The target is the cell division protein ZapA from Eubacteriales, possibly one domain of it, and the binder is a 94-residue minibinder.

Target sequence: MEKNKVKLTICGNEYYIVTDNDPKYVSDLGNALDETLTKILNENPRLSMTQAAILASLDYADVAKKASDTADNLRSQIKEYLEDSARYKMEAEVSRRDVERLNKELEMARSGSKMTSF
Starting binder sequence: NSLREIIEKLIELIDETLEELRKNVISPEIRKALNRLADDFDDFRDDFDDDDDDDDEDDLENDLIIAALYFIAAAELAASEAGVEAALARLLRQ

Co-folded model of the target and the binder:
Amino acid sequence: MEKNKVKLTICGNEYYIVTDNDPKYVSDLGNALDETLTKILNENPRLSMTQAAILASLDYADVAKKASDTADNLRSQIKEYLEDSARYKMEAEVSRRDVERLNKELEMARSGSKMTSF
Amino acid sequence: NSLREIIEKLIELIDETLEELRKNVISPEIRKALNRLADDFDDFRDDFDDDDDDDDEDDLENDLIIAALYFIAAAELAASEAGVEAALARLLRQ
């Protein structure tokens, strides 16, 4: 059993968490929740602790969803940039080959001209 | 029990949230953290679904606090992934 039992104090109440995560990490999450619940209860003094915890849960779920949607949008932009980069590299290679071919054609025309001109 | 039903719905929402976050994560470090969080959550869900637990008011309040912590952890990881992808997008535009 690698589970830790961590005691958290949130809004003056004690809660016990069984987890295999680092106790310091869990304590940091508890402090974040304490801050959020304190704000909710100060703004809405008629709410119970249970009601505030439900509201905090829904708010964090919304934050997670919005961040996930942002990541999806950014991921699409990254894909587009990579596709554009590959296209630009291909176009640059075609241009390089065209310049090389035209330079060779120019050299041949100049060499032939020198041989035939006076 | 009304509170138990609410916690059941929150657990379903955590499940959906973690599944969605894990689908397309680019950062290997964030993927590893999400996998660990999801594994820990599976244990919590299994323990909560055990009908042998009494629905004592203090036990349900404790479970609600734990559920809220999973949402905080999920939100933190989602924000971290978005930040990594924003930094990558900026580098690719240089």
């Amino acid at each position: 059993m690698e589970k830790n039992k961590v005691k958290l104090t949130i809004c003056g109440n004690e809660y016990y968490i069984v987890t295999d995560n680092d106790p310091k990490y869990v304590s940091d999450l508890g402090n974040a929740l304490d801050e959020t619940l304190t704000k909710i209860l100060n703004e809405n003094p008629r709410l119970s602790m249970t009601q505030a915890a439900i509201l905090a849960s829904l708010d964090y779920a919304d934050v997670a969803k919005k961040a996930s949607d942002t990541a999806d949008n950014l991921r699409s932009q990254i894909k587009e940039y990579l596709e554009d980069s590959a296209r630009y590299k291909m176009e640059a290679e075609v241009s390089r080959r065209d310049v090389e071919r035209l330079n060779k054609e120019l050299e041949m025309a100049r060499s032939g001209s020198k041989m035939t001109s006076f | 029990n009304s509170l138990r039903e609410i916690i059941e719905k929150l657990i379903e929402l955590i499940d959906e949230t973690l599944e969605e976050l894990r689908k397309n994560v680019i950062s290997p470090e964030i993927r590893k953290a999400l996998n660990r969080l999801a594994d820990d959550f599976d244990d919590f869900r299994d323990d909560f679904d055990d009908d042998d637990d009494d629905d004592d008011e203090d036990d349900l309040e404790n479970d609600l606090i734990i559920a809220a912590l999973y949402f905080i952890a999920a939100a933190e990881l989602a924000a971290s992934e978005a930040g990594v992808e924003a930094a990558l997008a900026r580098l690719l535009r240089q």

Every structure and every binding outcome described here was computed with a model, and none was measured in a laboratory.

The first candidate carried a single substitution, F71R, in the middle of the binder's third helix. It is predicted to diminish binding strongly, so the starting design remained the running best. F71 had packed its aromatic ring on the target's S57 and A61. With arginine there, the model did not settle on a pose that could be trusted, so no new contacts can be read. The likely reason is that a long, positively charged side chain is a poor replacement for a nonpolar ring against this mostly nonpolar patch.

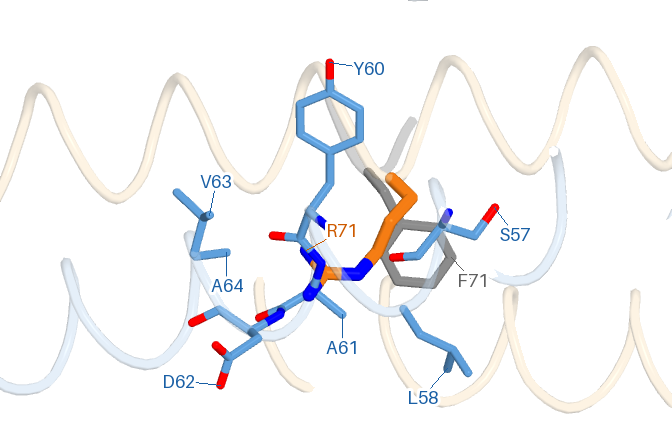
F71R laid onto the earlier design's pose, with the old side chain in gray, the new one in orange and target residues including S57, Y60 and A61 in blue. Each close-up shows one of several predicted models, with close polar atoms joined by dashes; the description keeps to bonds found in a majority of the models.

The second candidate combined three substitutions along the same helix: L69I, I72S and L92P. Together they are predicted to diminish binding, and none was kept. L69 had packed on the target's I17, L29 and L33; isoleucine kept the two leucines but lost I17. I72 had covered L29, L33 and Y60, while serine reached only Y60. L92 had packed on I78, Y81 and L82 near the far end of the interface, and proline held none of them steadily. The shared loss of nonpolar contact probably explains the drop, though the three changes cannot be ranked against one another.

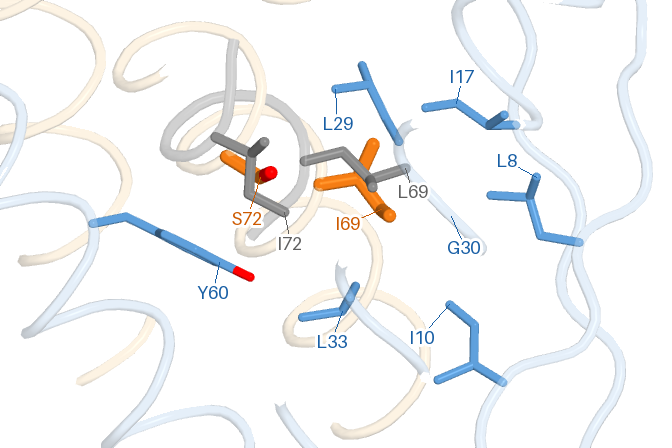
L69I and I72S beside the target's I17, L29, L33 and Y60.

The third candidate, A73L, enlarged one small residue on helix 3. Binding is predicted to be diminished strongly, and the alanine stayed. A73 had packed on the target's L29, and the model gave no dependable placement for the leucine. Both residues are nonpolar, so polarity is not the issue; more likely the larger side chain had too little room where the helix runs close to the target.

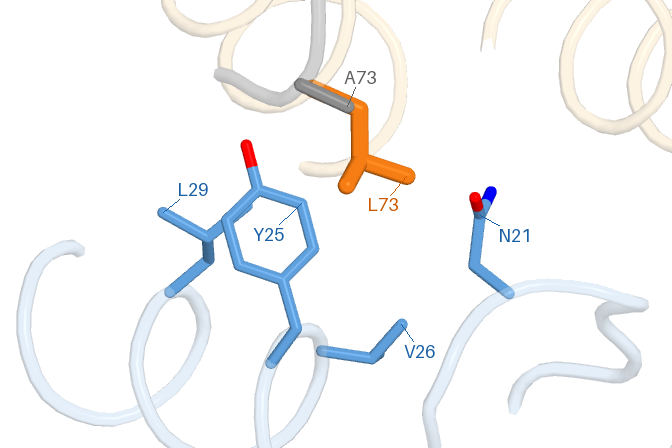
A73L beside the target's Y25, V26 and L29.

Next came A74Q, E76G and A82Y, all on helix 3. This candidate is predicted to diminish binding strongly, and the running best did not change. The original residues made only light contact: A74 with the target's A64, E76 with Y25 and L29, and A82 with A67, T70, A71 and L74. No reliable pose emerged for the variant. Tyrosine is far bulkier than alanine and may have crowded the helix at position 82, but the trial does not separate its effect from those of the other two.

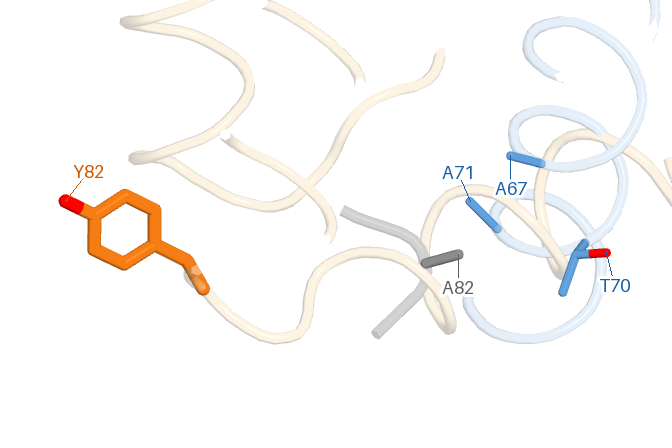
A82Y laid onto the earlier design's pose, beside the target's A67, T70 and A71.

The fifth candidate joined L21I on helix 1, D40N on helix 2 and E61N near the start of helix 3. It too is predicted to diminish binding strongly, and all three substitutions were dropped. L21 had packed on the target's S68. D40 had formed a salt bridge, a pairing of opposite charges, with K3 and had hydrogen-bonded to T19 and N21, although it also lay close to the like-charged D20. E61 had packed on Y15 and hydrogen-bonded to it. The variant's pose was too uncertain to show which contacts survived. Two negative charges were removed, which may have mattered, but no single change can be held responsible.

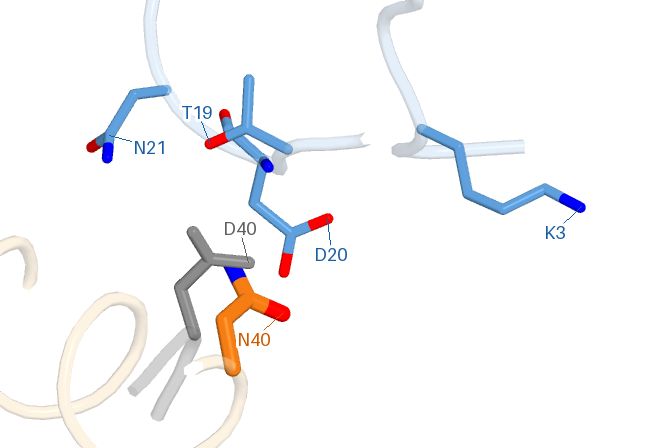
D40N beside the target's K3, T19, D20 and N21.

The following candidate changed only T17M, on helix 1. The substitution is predicted to diminish binding strongly, and threonine was retained. This is a large effect for a residue that had only grazed the target's A64, and the contacts do not fully explain it. Methionine is longer and less polar than threonine, so crowding is a possible cause, but the model offered no trustworthy pose in which to check.

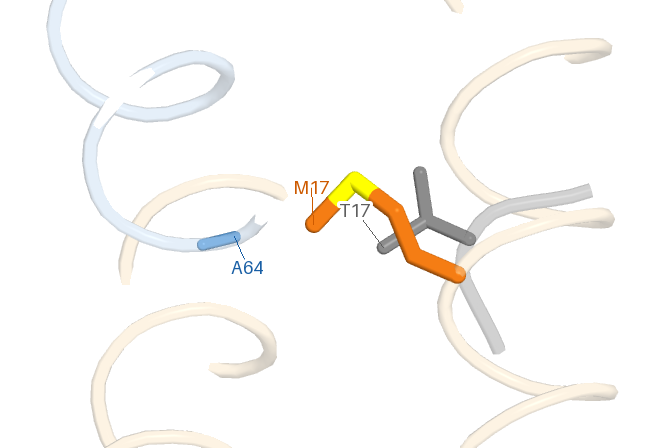
T17M beside the target's A64.

D40Y, on helix 2, was then tried alone. It is predicted to diminish binding strongly, leaving the running best untouched. As before, the aspartate had a salt bridge with the target's K3, hydrogen bonds to T19 and N21, and an unfavorable neighbor in D20. No confident position was found for the tyrosine. Its ring is much larger than the short acid it replaced, and that bulk is a plausible reason for the drop.

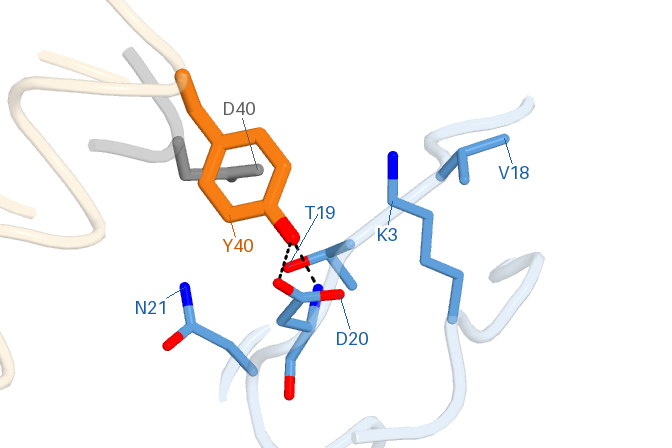
D40Y beside the target's K3, T19, D20 and N21.

The next candidate paired L21I on helix 1 with I72V and A75I on helix 3. Binding is predicted to be strongly diminished, and the three were set aside. L21 had packed on the target's S68, I72 on L29, L33 and Y60, and A75 on V63 and A64. All the replacements are nonpolar, so a change of polarity cannot account for the result. Shape and size remain as suspects, notably the larger side chain at 75, but the model's pose was unreliable and the three effects are entangled.

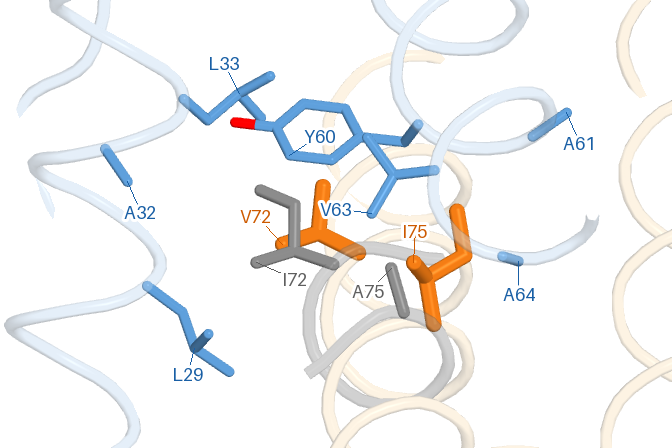
I72V and A75I beside the target's L29, L33, Y60, V63 and A64.

E81Q, on helix 3, was the sole change in the ninth candidate. It is predicted to boost binding, and it was carried forward into a new running best. The glutamate had only brushed the target's R75, and the glutamine touched A71 and R75 just as lightly. The neighboring A82 now packed on A71. Losing a negative charge near a positive arginine would not ordinarily be expected to help, so the contacts leave this gain largely unexplained.

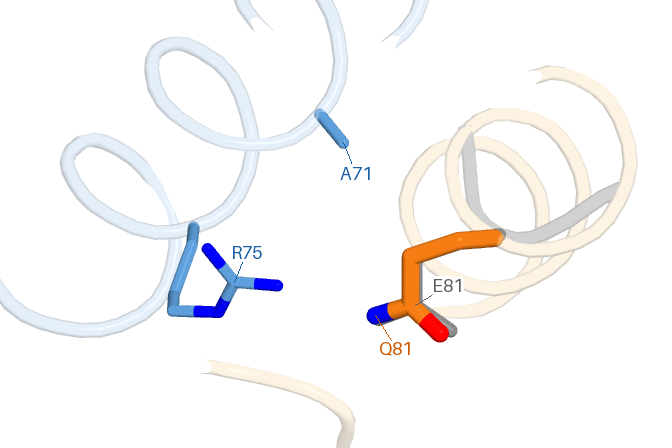
E81Q beside the target's A71 and R75.

Building on that design, the next candidate combined N24T at the end of helix 1, D54N in a loop and I72L on helix 3. The set is predicted to boost binding, and all three substitutions were carried forward. T24 kept the hydrogen bond from its backbone to the target's R75 but lost the side-chain packing there. Position 54 had no steady contact with the target before or after. L72 still packed on L29 and Y60, exchanging L33 for A32. Elsewhere, F71 and A75 gained contact with Y60, and D40 gained a hydrogen bond to the backbone of D20, while I65 lost L33 and L92 lost a backbone hydrogen bond to Y81. The added nonpolar contact around Y60 may have helped, but the gain belongs to the set.

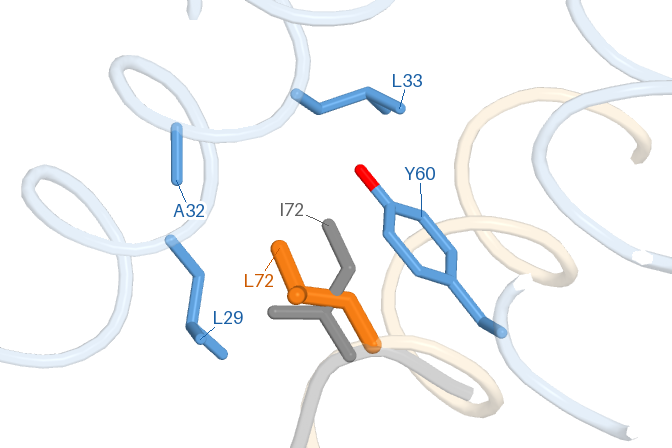
I72L beside the target's L29, A32, L33 and Y60.

The next candidate brought together D43I on helix 2 with E61R and A73V on helix 3. It is predicted to diminish binding strongly, and the running best stood. D43 had packed on the target's K3 and formed a salt bridge with it, E61 had packed on and hydrogen-bonded to Y15, and A73 had lightly touched Y25 and L29. The new pose was not dependable. Isoleucine cannot supply the charge that paired with K3, which is one likely cost among several that cannot be separated.

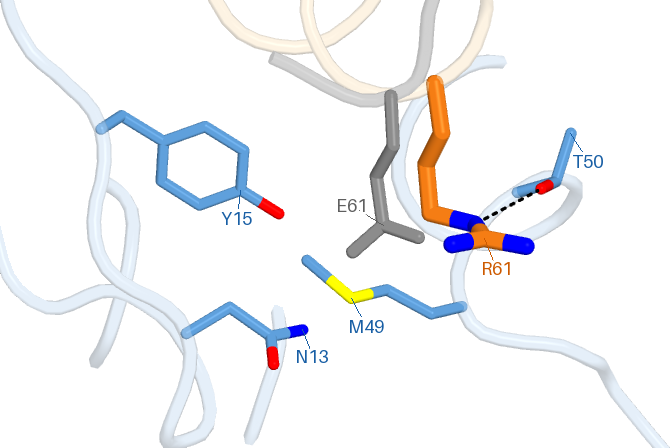
E61R beside the target's N13, Y15, M49 and T50.

L72M, A75H and L88R, all on helix 3, made up the following candidate. Together they are predicted to diminish binding strongly, and none was adopted. L72 had packed on the target's L29, A32 and Y60, A75 on Y60, V63 and A64, and L88 on I78. The model could not place the variant with confidence. Two of the replacements put more polar, bulkier groups where nonpolar residues had packed, a likely handicap, though the individual shares are unknown.

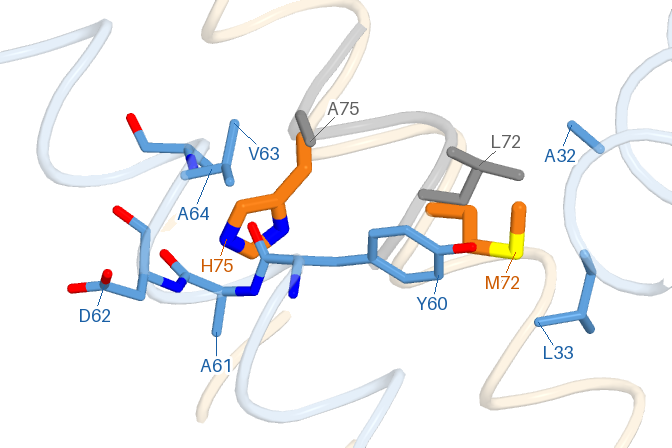
L72M and A75H laid onto the earlier design's pose, beside the target's A32, Y60, V63 and A64.

The next candidate tested V25M alone, in the loop after helix 1. It is predicted to leave binding about unchanged, so valine was kept. V25 had only skimmed the target's R75, and the methionine made no steady contact at all. With so little at stake in either version, a flat result is unsurprising.

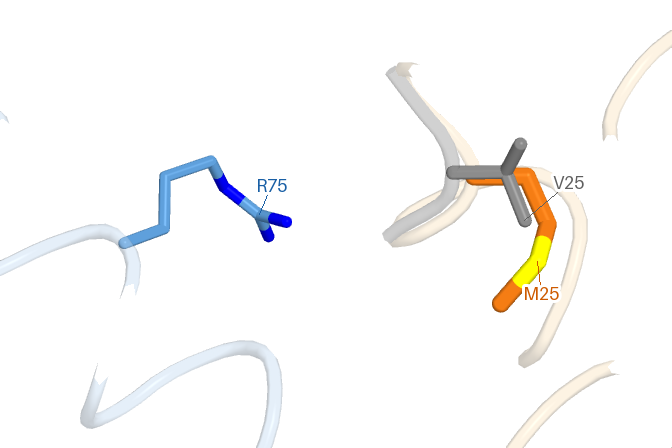
V25M beside the target's R75.

D40S on helix 2 was then combined with F71M and V84A on helix 3. Predicted binding stayed about the same, and the substitutions were not carried forward. S40 lost the salt bridge with the target's K3 and the hydrogen bonds around T19, D20 and N21, keeping only light contact with those last three. M71 still packed on Y60 and A61 but no longer on S57, and position 84 had no steady contact either way. E61 lost its hydrogen bond to Y15, while T24, A73 and A82 gained packing on R75, L29 and A67 respectively. These gains may have offset the losses.

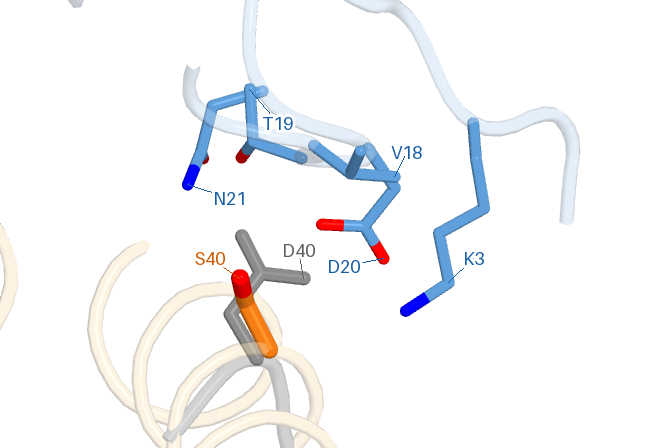
D40S beside the target's K3, T19, D20 and N21.

The next candidate carried E20I on helix 1 with I66T and F71H on helix 3. It is predicted to diminish binding strongly, and the running best held. E20 had formed a salt bridge with the target's K65 while lying near the like-charged D69. I66 had packed on I17, and F71 on S57, Y60 and A61. No trustworthy pose was found. Threonine and histidine are both more polar than the residues they replaced at nonpolar contacts, which probably hurt, but the loss cannot be assigned to any one change.

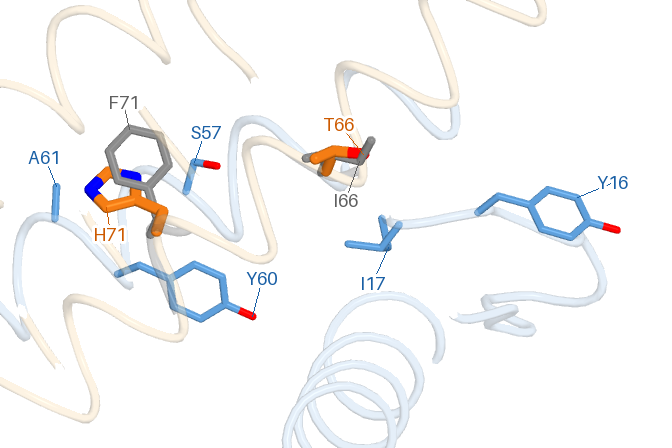
I66T and F71H beside the target's I17, S57, Y60 and A61.

Position 20 changed again in the following candidate, this time as E20Q, together with A89L and R93H near the end of helix 3. The combination is predicted to boost binding, and all three substitutions were carried forward. Q20 gave up the salt bridge with the target's K65 but packed on S68 and hydrogen-bonded to D69, the acid that E20 had faced with a like charge. L89 packed on Q77 and I78, where alanine had made only light contact, and H93 kept the packing on Y81. Relief of the charge clash and the larger nonpolar side chain at 89 are both plausible contributors, though they were not tested apart.

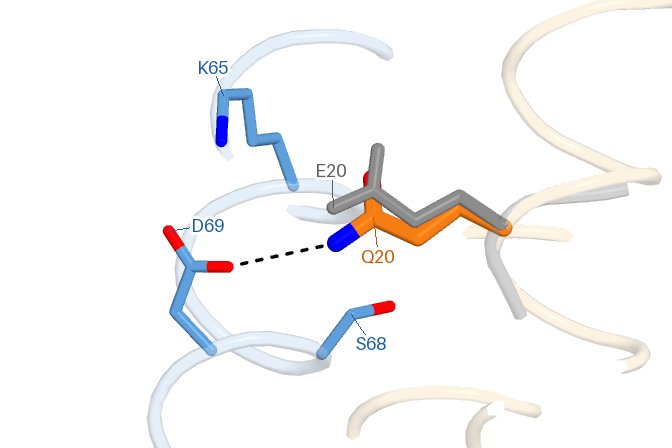
E20Q beside the target's K65, S68 and D69.

A82V, on helix 3, was then tried by itself. It is predicted to make no real difference to binding, and alanine was retained. A82 had packed on the target's A71; the valine reached A67 and T70 as well. The modestly larger side chain was evidently tolerated in the model, but its extra contact brought no predicted benefit.

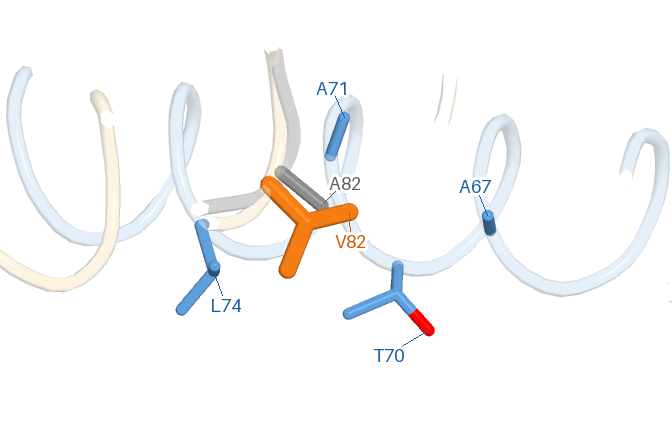
A82V beside the target's A67, T70, A71 and L74.

The overall best design was therefore the one carrying E20Q, N24T, D54N, I72L, E81Q, A89L and R93H. Its predicted binding is far better than that of the starting design, and its modelled interface is confident.

Final binder sequence: NSLREIIEKLIELIDETLEQLRKTVISPEIRKALNRLADDFDDFRDDFDDDDDNDDEDDLENDLIIAALYFLAAAELAASQAGVEAALLRLLHQ

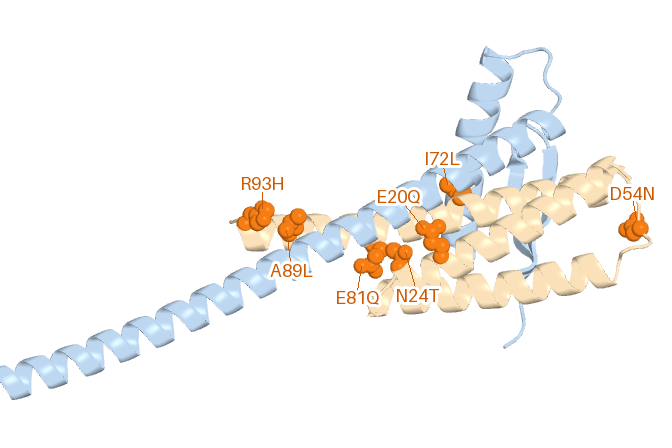
The whole final complex, with the target in pale blue, the binder in pale orange and the side chains that differ from the start as orange spheres.

The predictions favor a binder that lays a mostly nonpolar surface along this target's helices. On helix 1, L3, L6, L10 and L13 are the wrong place to economize only in the sense that their value was never tested: the modelled contacts with the target's T50, I54, S57 and A61 suggest keeping them nonpolar (position 6 is an isoleucine, I6), but no substitution there confirms it. On helix 3, position 71 favors a nonpolar side chain facing S57, Y60 and A61: arginine alone was predicted to be very harmful, histidine appeared in a failing set, and methionine was tolerated in a mixed one. Position 72 sits against L29 and Y60, and leucine is the best-supported choice, although every test there came with other changes.

Size matters as much as polarity. Position 73 favors alanine, since leucine alone was strongly unfavorable, and threonine at 17 is best left alone. Position 82 accepts valine without gain, while tyrosine failed only in company. Alanine at 75 is the cautious choice, as isoleucine and histidine were both tried only in failing sets.

Near the target's K3, acids at 40 and 43 make sensible charge pairs, but the evidence is mixed: tyrosine at 40 was clearly unfavorable, whereas serine was tolerated alongside other changes. Near D69, an uncharged polar residue such as Q20 looks preferable to an acid, with the caveat that it arrived in a set. Glutamine at 81 has the clearest support of the favorable changes, because it was tested alone, even though its contacts do not explain why. Toward the far end, leucines at 88, 89 and 92 suit the nonpolar surface around I78 and L82, and E85 offers a charge partner for R75, though that pairing was never tested.